# Reading an antibody interface on acylphosphatase, swap by swap

A tryptophan sits on a helix of *Cognatishimia* acylphosphatase, with glutamates just before it and a strand alongside. This patch is the target of a designed antibody Fv.

Target sequence: MSLSVEARVTGRVQGVAYRNWTRSRARALGLTGWVRNDVSGAVIAHLEGDKKTVHQMVEELWSGPGAASVRDVQHRAISQDHTSTHFEIID

Starting design: VH: QVQLVQSGAEVKKPGSSVKVSCKASGYIFSRGVISWVRQAPGQGLEWMGRISVFLDYANYAQKFQGRVTITADKSTSTAYMELSSLRSEDTAVYYCARMLLGKTLSYALDYWGQGTTVTVSS VL: QSVLTQPPSASGTPGQRVTISCSGSSSNFGGLYINWYQQLPGTAPKLLIYDNNKRARGVPDRFSGSKSGTSASLAISGLQSEDEADYYCAAWIRSLQVYVFGGGIKLTVL

Computed backbone of the complex, before any changes:
Amino acid sequence: MSLSVEARVTGRVQGVAYRNWTRSRARALGLTGWVRNDVSGAVIAHLEGDKKTVHQMVEELWSGPGAASVRDVQHRAISQDHTSTHFEIID
Amino acid sequence: QVQLVQSGAEVKKPGSSVKVSCKASGYIFSRGVISWVRQAPGQGLEWMGRISVFLDYANYAQKFQGRVTITADKSTSTAYMELSSLRSEDTAVYYCARMLLGKTLSYALDYWGQGTTVTVSS
Amino acid sequence: QSVLTQPPSASGTPGQRVTISCSGSSSNFGGLYINWYQQLPGTAPKLLIYDNNKRARGVPDRFSGSKSGTSASLAISGLQSEDEADYYCAAWIRSLQVYVFGGGIKLTVL
């Protein structure tokens, strides 16, 4: 079953290699989508793939790299019609 | 301080069902995960499954798939575990426990309920 | 086949250092984060150690955890009579999305 999720991660999550960590982890799990910094200080990710794997990635967003300090992870299901085969950092 | 308070002891006949409640307080329930663990007399701990209230998603140990249903009610901050088609070997103490979503994703069970004894006898 | 294996019992005398072990297969064990639980008679389990070596809040520093190779250890220094309990290792198996306990070890304080 496919699932697409938008996640919003708050805390000390910018300038701590959070986007690089997210891309590396999402690629290792075979997910597609993207991650970016938001002007609010949050990190925003779009995650698409197998439902079980997307759920695993959303739970892992609470971790992040060693320098990160995650305060909250918000998530919502989104409609996605992407045929992307990649996961990238965007601006 | 985090507390998990479970419903009282139950005596059941074989073939029936039991539903145990676990009321949580002291943390944001809607961001949490509750696991259910049982312990038969003289035996070790056996994980049954969990509900991620955060994801609105439950998953179960293979042994219990098809017989257990784990749910949560955000409005009352209460998790439930229902086990159907009871047999004598289901006699155990049933615990709920909060499962951490943490830095290294150890998923540790950091706070436990007091336990609910379920006895299945004819 | 159990993912985590513990001996059934161990013993020590007051003041001694004892080590309680937990082992797994070489193929999966390295990626696990081992948690340790103490269960005193008639009570719910209590988290002692998480993430291999981190003490839970309120746990004395005479309890320590470590992991190497295919084995994890819970060490108890300055053994006390109240340490007599069952001890469980446990881990989350990410690929299966299940939590597993070892069989438990009964520690007797002589």
């Amino acid at each position: 079953m496919s699932l697409s999720v938008e996640a919003r991660v708050t805390g000390r999550v910018q300038g701590v290699a959070y986007r690089n960590w997210t891309r590396s982890r999402a690629r290792a799990l075979g997910l597609t989508g993207w991650v970016r910094n938001d002007v609010s200080g949050a990190v925003i990710a779009h995650l698409e793939g197998d439902k079980k794997t997307v759920h695993q990635m959303v739970e892992e967003l609470w971790s992040g790299p060693g320098a990160a300090s995650v305060r909250d992870v918000q998530h919502r299901a989104i409609s996605q019609d992407h045929t992307s085969t990649h996961f990238e950092i965007i601006d | 301080q985090v507390q998990l308070v479970q419903s009282g002891a139950e005596v059941k006949k074989p073939g029936s069902s039991v539903k145990v409640s676990c009321k949580a307080s002291g943390y944001i329930f809607s961001r949490g995960v509750i696991s259910w663990v049982r312990q038969a007399p003289g035996q070790g701990l056996e994980w049954m499954g969990r509900i991620s209230v955060f994801l609105d998603y439950a998953n179960y140990a293979q042994k219990f798939q098809g017989r257990v249903t784990i749910t949560a009610d955000k409005s009352t901050s209460t998790a439930y575990m229902e086990l159907s088609s009871l047999r004598s070997e289901d006699t155990a103490v049933y615990y709920c426990a909060r499962m951490l979503l943490g830095k290294t994703l150890s998923y540790a069970l950091d706070y436990w309920g007091q336990g609910t004894t379920v006895t299945v006898s004819s | 086949q159990s993912v985590l294996t513990q001996p059934p019992s161990a013993s020590g005398t007051p003041g001694q250092r004892v080590t309680i072990s937990c082992s797994g297969s070489s193929s999966n064990f390295g990626g696990l984060y081992i948690n340790w639980y103490q269960q005193l008679p008639g009570t719910a389990p209590k988290l002692l150690i998480y993430d291999n070596n981190k003490r839970a809040r309120g746990v004395p520093d005479r309890f320590s955890g470590s992991k190497s190779g295919t084995s994890a250890s819970l060490a108890i220094s300055g053994l006390q009579s109240e340490d007599e309990a069952d001890y469980y290792c446990a881990a989350w198996i990410r690929s299966l999305q299940v939590y597993v306990f070892g069989g438990g070890i009964k520690l007797t304080v002589l």

Every verdict on binding here is a prediction, and the structures too are computed rather than measured.

Antibody residues are marked VH or VL, while unmarked ones, such as that tryptophan, W62, belong to the target. Numbering runs sequentially along each chain, without an antibody scheme. Each mutant is built on and compared with the parent, the best design so far.

## VH Y107F

VH Y107, in CDR-H3, hydrogen-bonds to E59. What happens without its hydroxyl?

The modelled interface improves, and this mutant becomes the parent. The phenylalanine lies against Q56, E59 and E60, while Q56 gains a hydrogen bond from VL W92 and contact with VL R94. The ring's fit against the helix probably outweighs the lost bond.

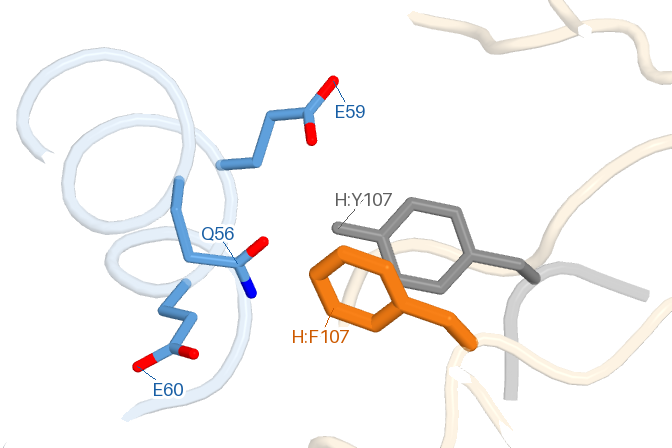
VH Y107F, with the old side chain in gray, the new one in orange and target residues Q56, E59 and E60 in blue. Dashes in these pictures mark polar contacts in a single prediction; some don't hold up in repeat predictions, and the text doesn't count them.

## VH I28T

VH I28, in CDR-H1, has no lasting contact with the target. Does a polar threonine matter here?

The swap is predicted to be deleterious. Threonine makes no steady contact either, yet VL W92 and VL R94 let go of Q56. Local contacts do not explain this.

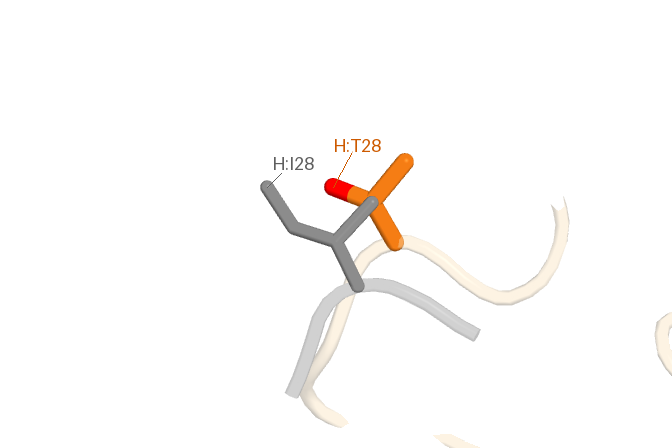
VH I28T, with no target residue near enough to draw.

## VH F107V

VH F107 rests on Q56, E59 and E60. Can a smaller hydrophobic residue do its job?

The modelled interface deteriorates sharply. Valine loses these contacts, and VL W92 and VL R94 again release Q56. It seems too short to span the gap that a ring bridges.

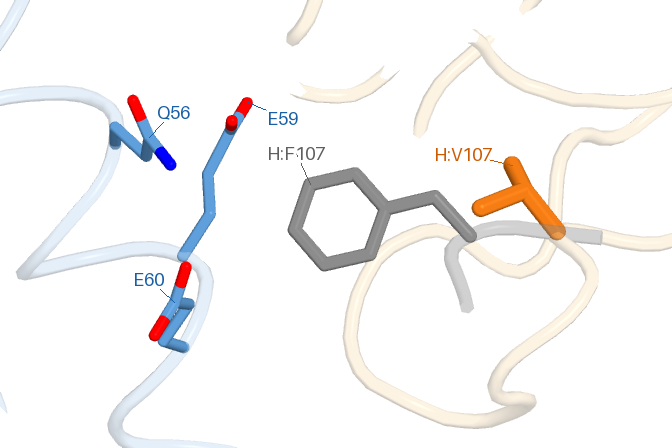
VH F107V beside Q56, E59 and E60.

## VH L101K

VH L101, in CDR-H3, leans on E59 and W62. How does a positive charge fare beside the glutamate?

Lysine is predicted to be deleterious. It touches W62 but forms no salt bridge, and E59 loses its hydrogen bond from VH S52 and its contact with VH F107. Leucine's shape may matter more than an opposite charge nearby.

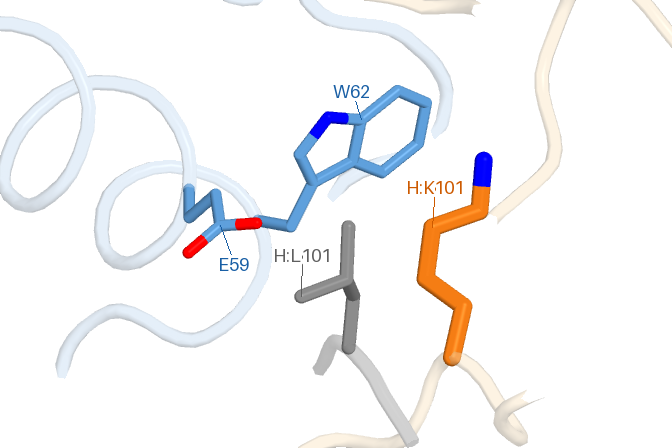
VH L101K beside E59 and W62.

## VH S52R

VH S52, in CDR-H2, hydrogen-bonds to E59. What if arginine, which can pair with a carboxylate, takes its place?

The prediction is strongly deleterious, and the complex cannot be modelled reliably. The likeliest inference is that arginine is too large for serine's space.

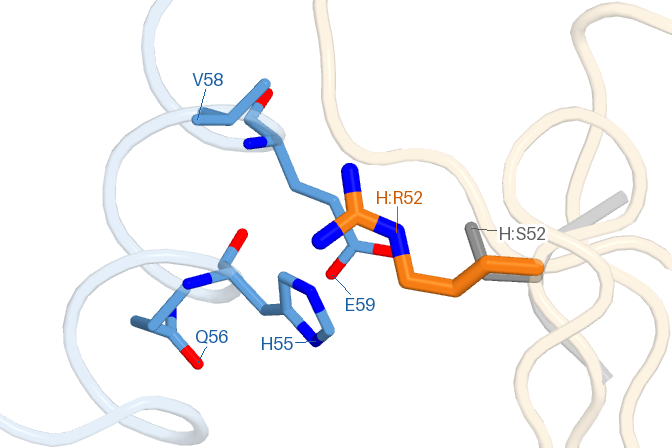
VH S52R laid onto the parent's pose, with H55, Q56, V58 and E59.

## VH L101M

Methionine is hydrophobic like leucine, but unbranched. How does it serve where VH L101 meets E59 and W62?

The modelled interface deteriorates. Like lysine, methionine keeps only W62, and VH S52 and VH F107 disengage from E59. Hydrophobicity alone appears insufficient.

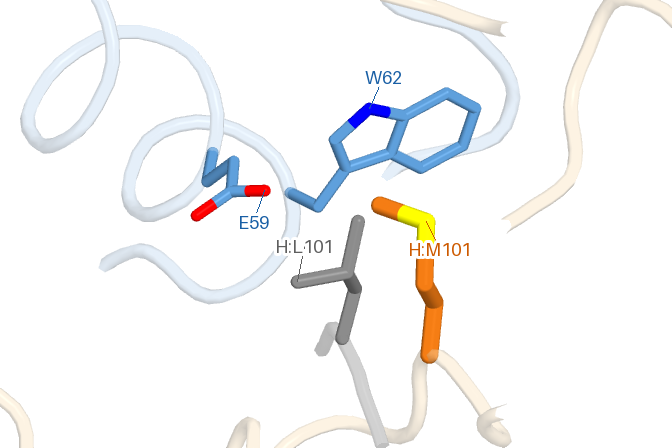
VH L101M beside E59 and W62.

## VH L101P

What if VH L101, against E59 and W62, gives way to a loop-stiffening proline?

This swap is predicted to be deleterious. Proline holds neither residue, and the bond from VH S52 to E59 disappears. Lysine and methionine lose that bond too, suggesting that leucine helps seat its neighbours around the glutamate.

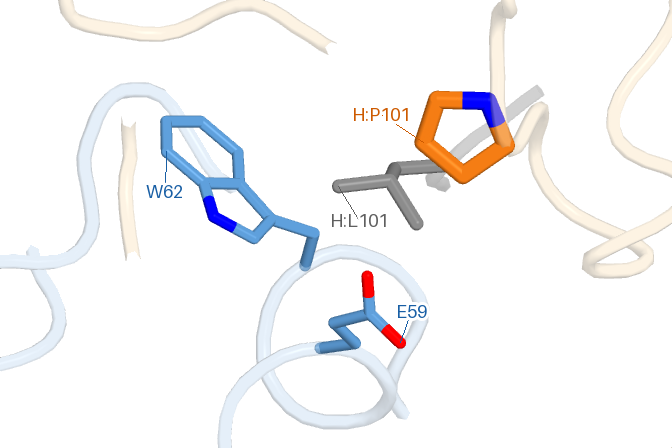
VH L101P beside E59 and W62.

## VH V33A

VH V33, in CDR-H1, only grazes E59. What does trimming it to alanine do?

The swap is predicted to be beneficial, so the parent is now VH Y107F + VH V33A. Alanine makes no steady target contact, but VH R31 gains a hydrogen bond to the R71 backbone, while VH L101 leaves W62. Less bulk may let the loop settle toward the strand.

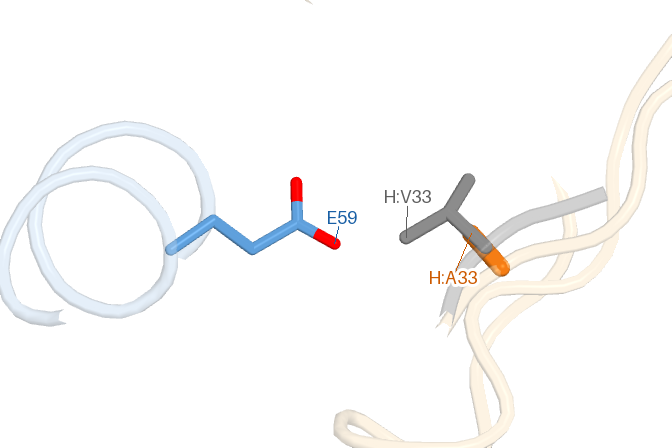
VH V33A beside E59.

## VL Q97W

VL Q97, in CDR-L3, touches K52 and hydrogen-bonds to Q56. How does a broad aromatic ring compare?

The modelled interface deteriorates greatly. Tryptophan covers K52 and H55, but the bond to Q56 goes, as does the one from VL W92. Extra surface apparently cannot replace this polar pairing.

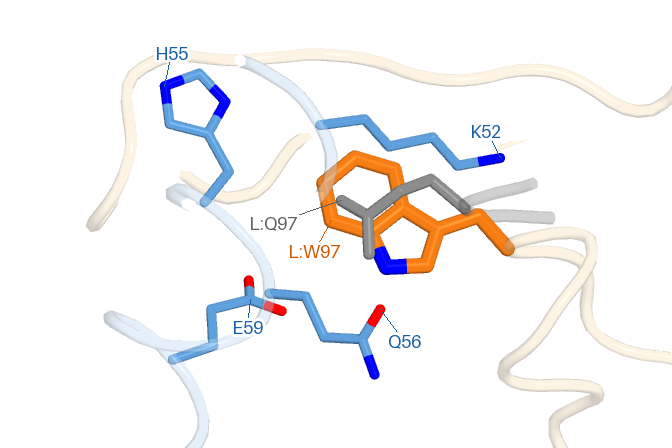
VL Q97W among K52, H55, Q56 and E59.

## VH L100K

VH L100, in CDR-H3, does not consistently touch the target. Does a lysine there change anything?

It is predicted to be strongly deleterious. Lysine finds no target partner, and VH F54 and VH L101 slip off E59. The leucine may support the loop from within, a role that suits a charge poorly.

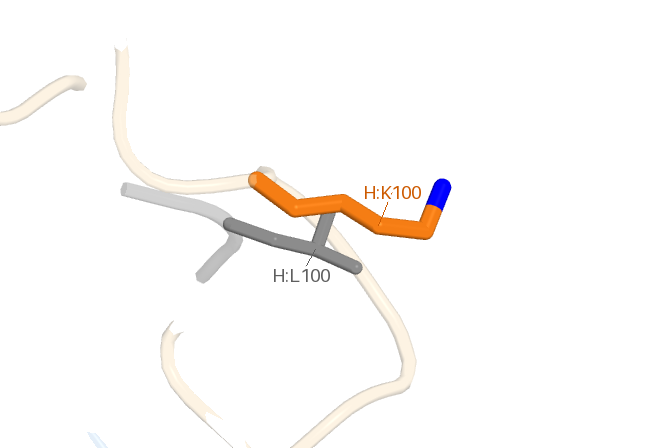
VH L100K, with no target residue close enough to show.

## VH T104F

VH T104, also in CDR-H3, just brushes S63. What comes of a larger, aromatic side chain?

The modelled interface deteriorates markedly. Phenylalanine makes no lasting target contact and the other contacts are unchanged, so they leave the result unexplained.

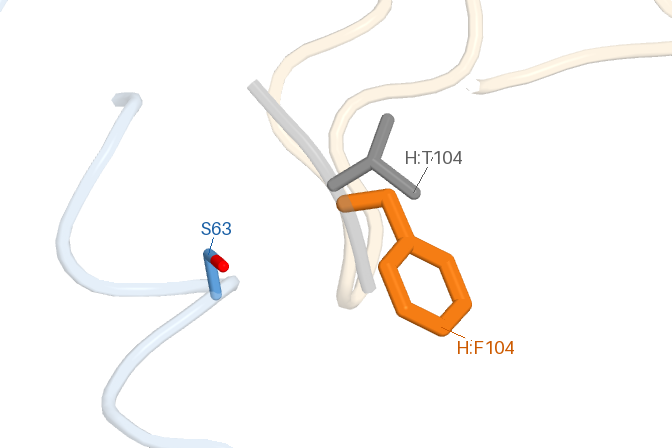
VH T104F beside S63.

## VH R50H

VH R50, in CDR-H2, forms a salt bridge with E59. Can histidine stand in?

The swap is predicted to be highly deleterious, and no dependable pose emerges. Shorter and mostly uncharged at neutral pH, histidine probably cannot sustain the bridge.

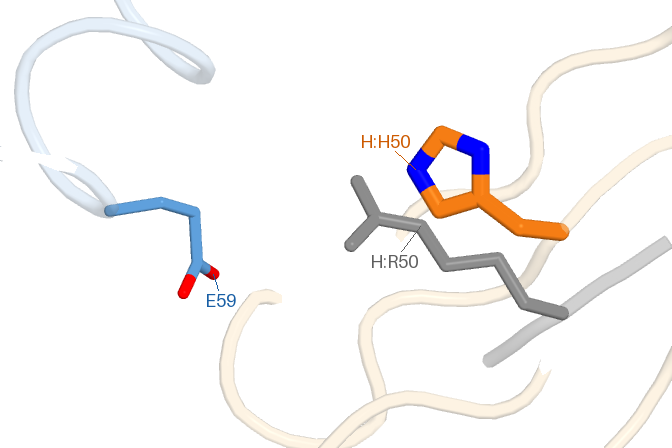
VH R50H laid onto the parent's pose, with E59.

## VH F54W

VH F54, in CDR-H2, nestles among V58, E59, W62, V73 and H75, with a backbone hydrogen bond to H75. How does a bigger ring fit?

The modelled interface deteriorates. Tryptophan touches the same residues, but the pose shifts, the bond to H75 is lost, and VH R31 leaves W62 and R71. The pocket seems to admit the extra bulk only by displacing the antibody.

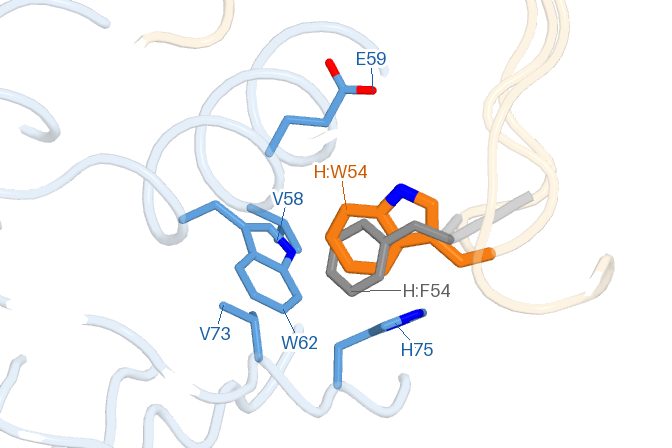
VH F54W among V58, E59, W62, V73 and H75.

## VL Q97N

VL Q97 contacts K52 and bonds to Q56. What if its amide sits on a side chain one carbon shorter?

Asparagine is predicted to be strongly deleterious. It keeps K52 but, like tryptophan, loses Q56. Glutamine likely supplies both the polar group and the reach for that bond.

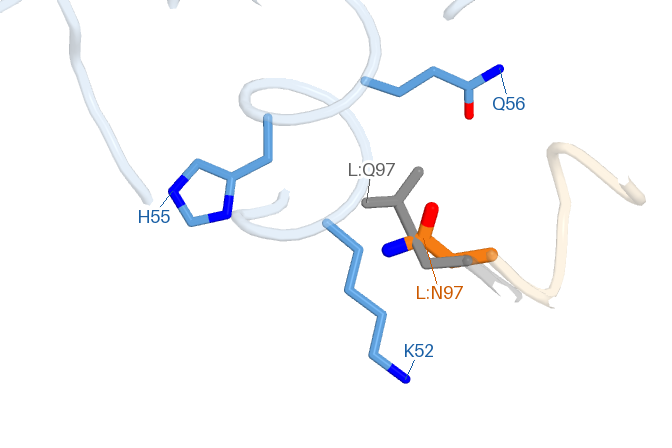
VL Q97N beside K52, H55 and Q56.

## VH F54V

VH F54 occupies the pocket lined by V58, E59, W62, V73 and H75. Would a compact valine suit it?

The modelled interface deteriorates severely, leaving the antibody's placement uncertain. Valine presumably underfills a space that tryptophan crowds.

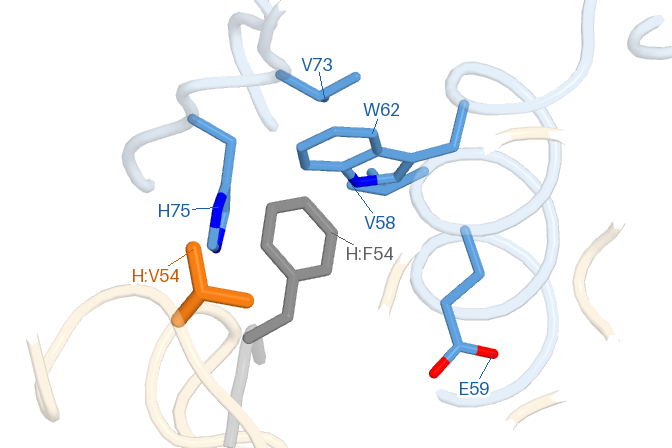
VH F54V laid onto the parent's pose, with V58, E59, W62, V73 and H75.

## VH G102P

VH G102, in CDR-H3, skims W62 and S63. What follows when flexible glycine becomes rigid proline?

The predicted effect is strongly deleterious. Proline presses on E59 and W62, but VH S52, VH F54 and VH L101 all lose E59. It may reshape the loop or crowd out the glutamate's other partners.

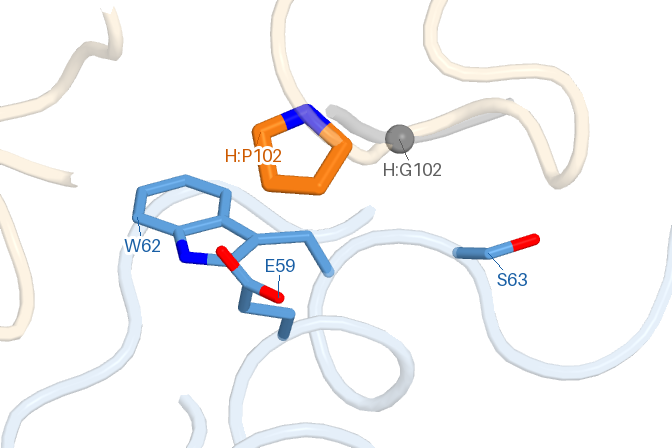
VH G102P beside E59, W62 and S63.

## VH S52N

VH S52 hydrogen-bonds to E59, as an asparagine also could. Are the two interchangeable?

The modelled interface deteriorates steeply. Asparagine does make the bond, but the pose moves, with VH F54 leaving V58 and VH R31 leaving W62 and R71. Keeping the bond with a larger residue seems to cost fit elsewhere.

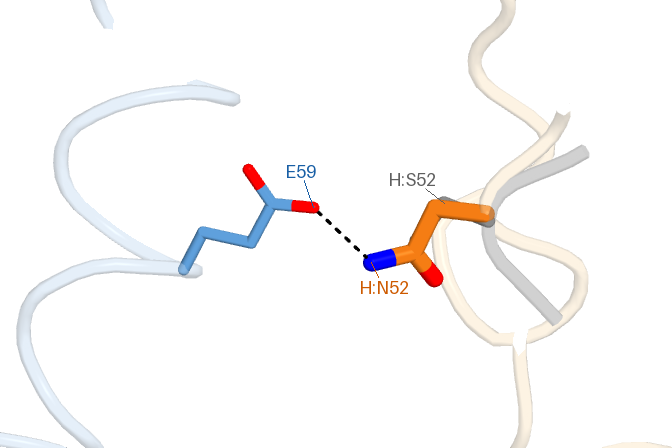
VH S52N beside E59.

## VH S52Q

Glutamine carries its amide on a longer, more flexible arm. Can it take over the bond from VH S52 to E59?

The swap is predicted to be highly deleterious, with no trustworthy pose. Together with arginine and asparagine, it points to a tight size limit here.

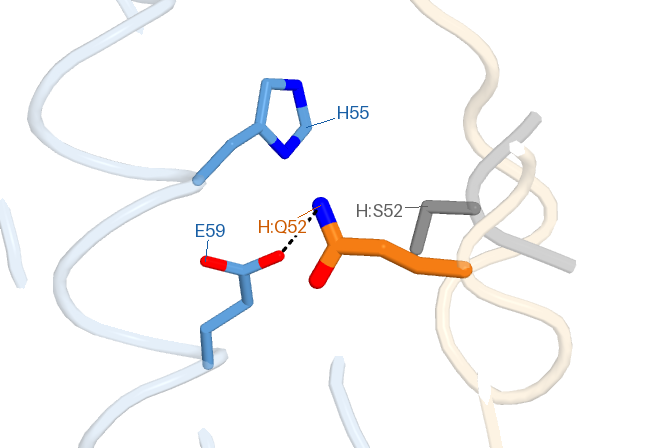
VH S52Q laid onto the parent's pose, with H55 and E59.

## The resulting design

The best design is VH Y107F + VH V33A. Its interface is modelled with confidence and is predicted to be far better than the starting one.

Final design: VH: QVQLVQSGAEVKKPGSSVKVSCKASGYIFSRGAISWVRQAPGQGLEWMGRISVFLDYANYAQKFQGRVTITADKSTSTAYMELSSLRSEDTAVYYCARMLLGKTLSFALDYWGQGTTVTVSS VL: QSVLTQPPSASGTPGQRVTISCSGSSSNFGGLYINWYQQLPGTAPKLLIYDNNKRARGVPDRFSGSKSGTSASLAISGLQSEDEADYYCAAWIRSLQVYVFGGGIKLTVL

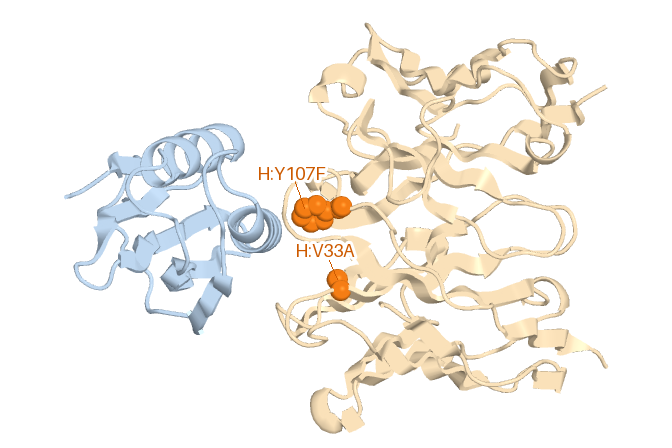
The whole final complex, with the target in pale blue, the binder in pale orange and the side chains that differ from the start as orange spheres.

## What this target wants from a binder

The predictions favor a close-fitting collar around E59: arginine at VH 50 for the salt bridge, a small serine at VH 52 for the hydrogen bond, and leucine at VH 101 and phenylalanine at VH 107 for packing. Nearby, at VH 33, alanine is preferred to valine.

Between helix and strand, the pocket beside W62 favors phenylalanine at VH 54 over tryptophan or valine. Q56 favors a polar partner with glutamine's reach at VL 97, joined by VL W92. The final model also pairs VH R31 with D72, sets VH L55 and VH Y57 against H55, and rests VH L105 on R25 and E60, though no swap tests these positions.

The predictions argue against enlarging VH 52, putting lysine at VH 100 or VH 101, and placing proline at VH 101 or VH 102. They also urge care with VH I28, VH L100 and VH T104, where swaps harm the modelled interface even though these residues hardly meet the target.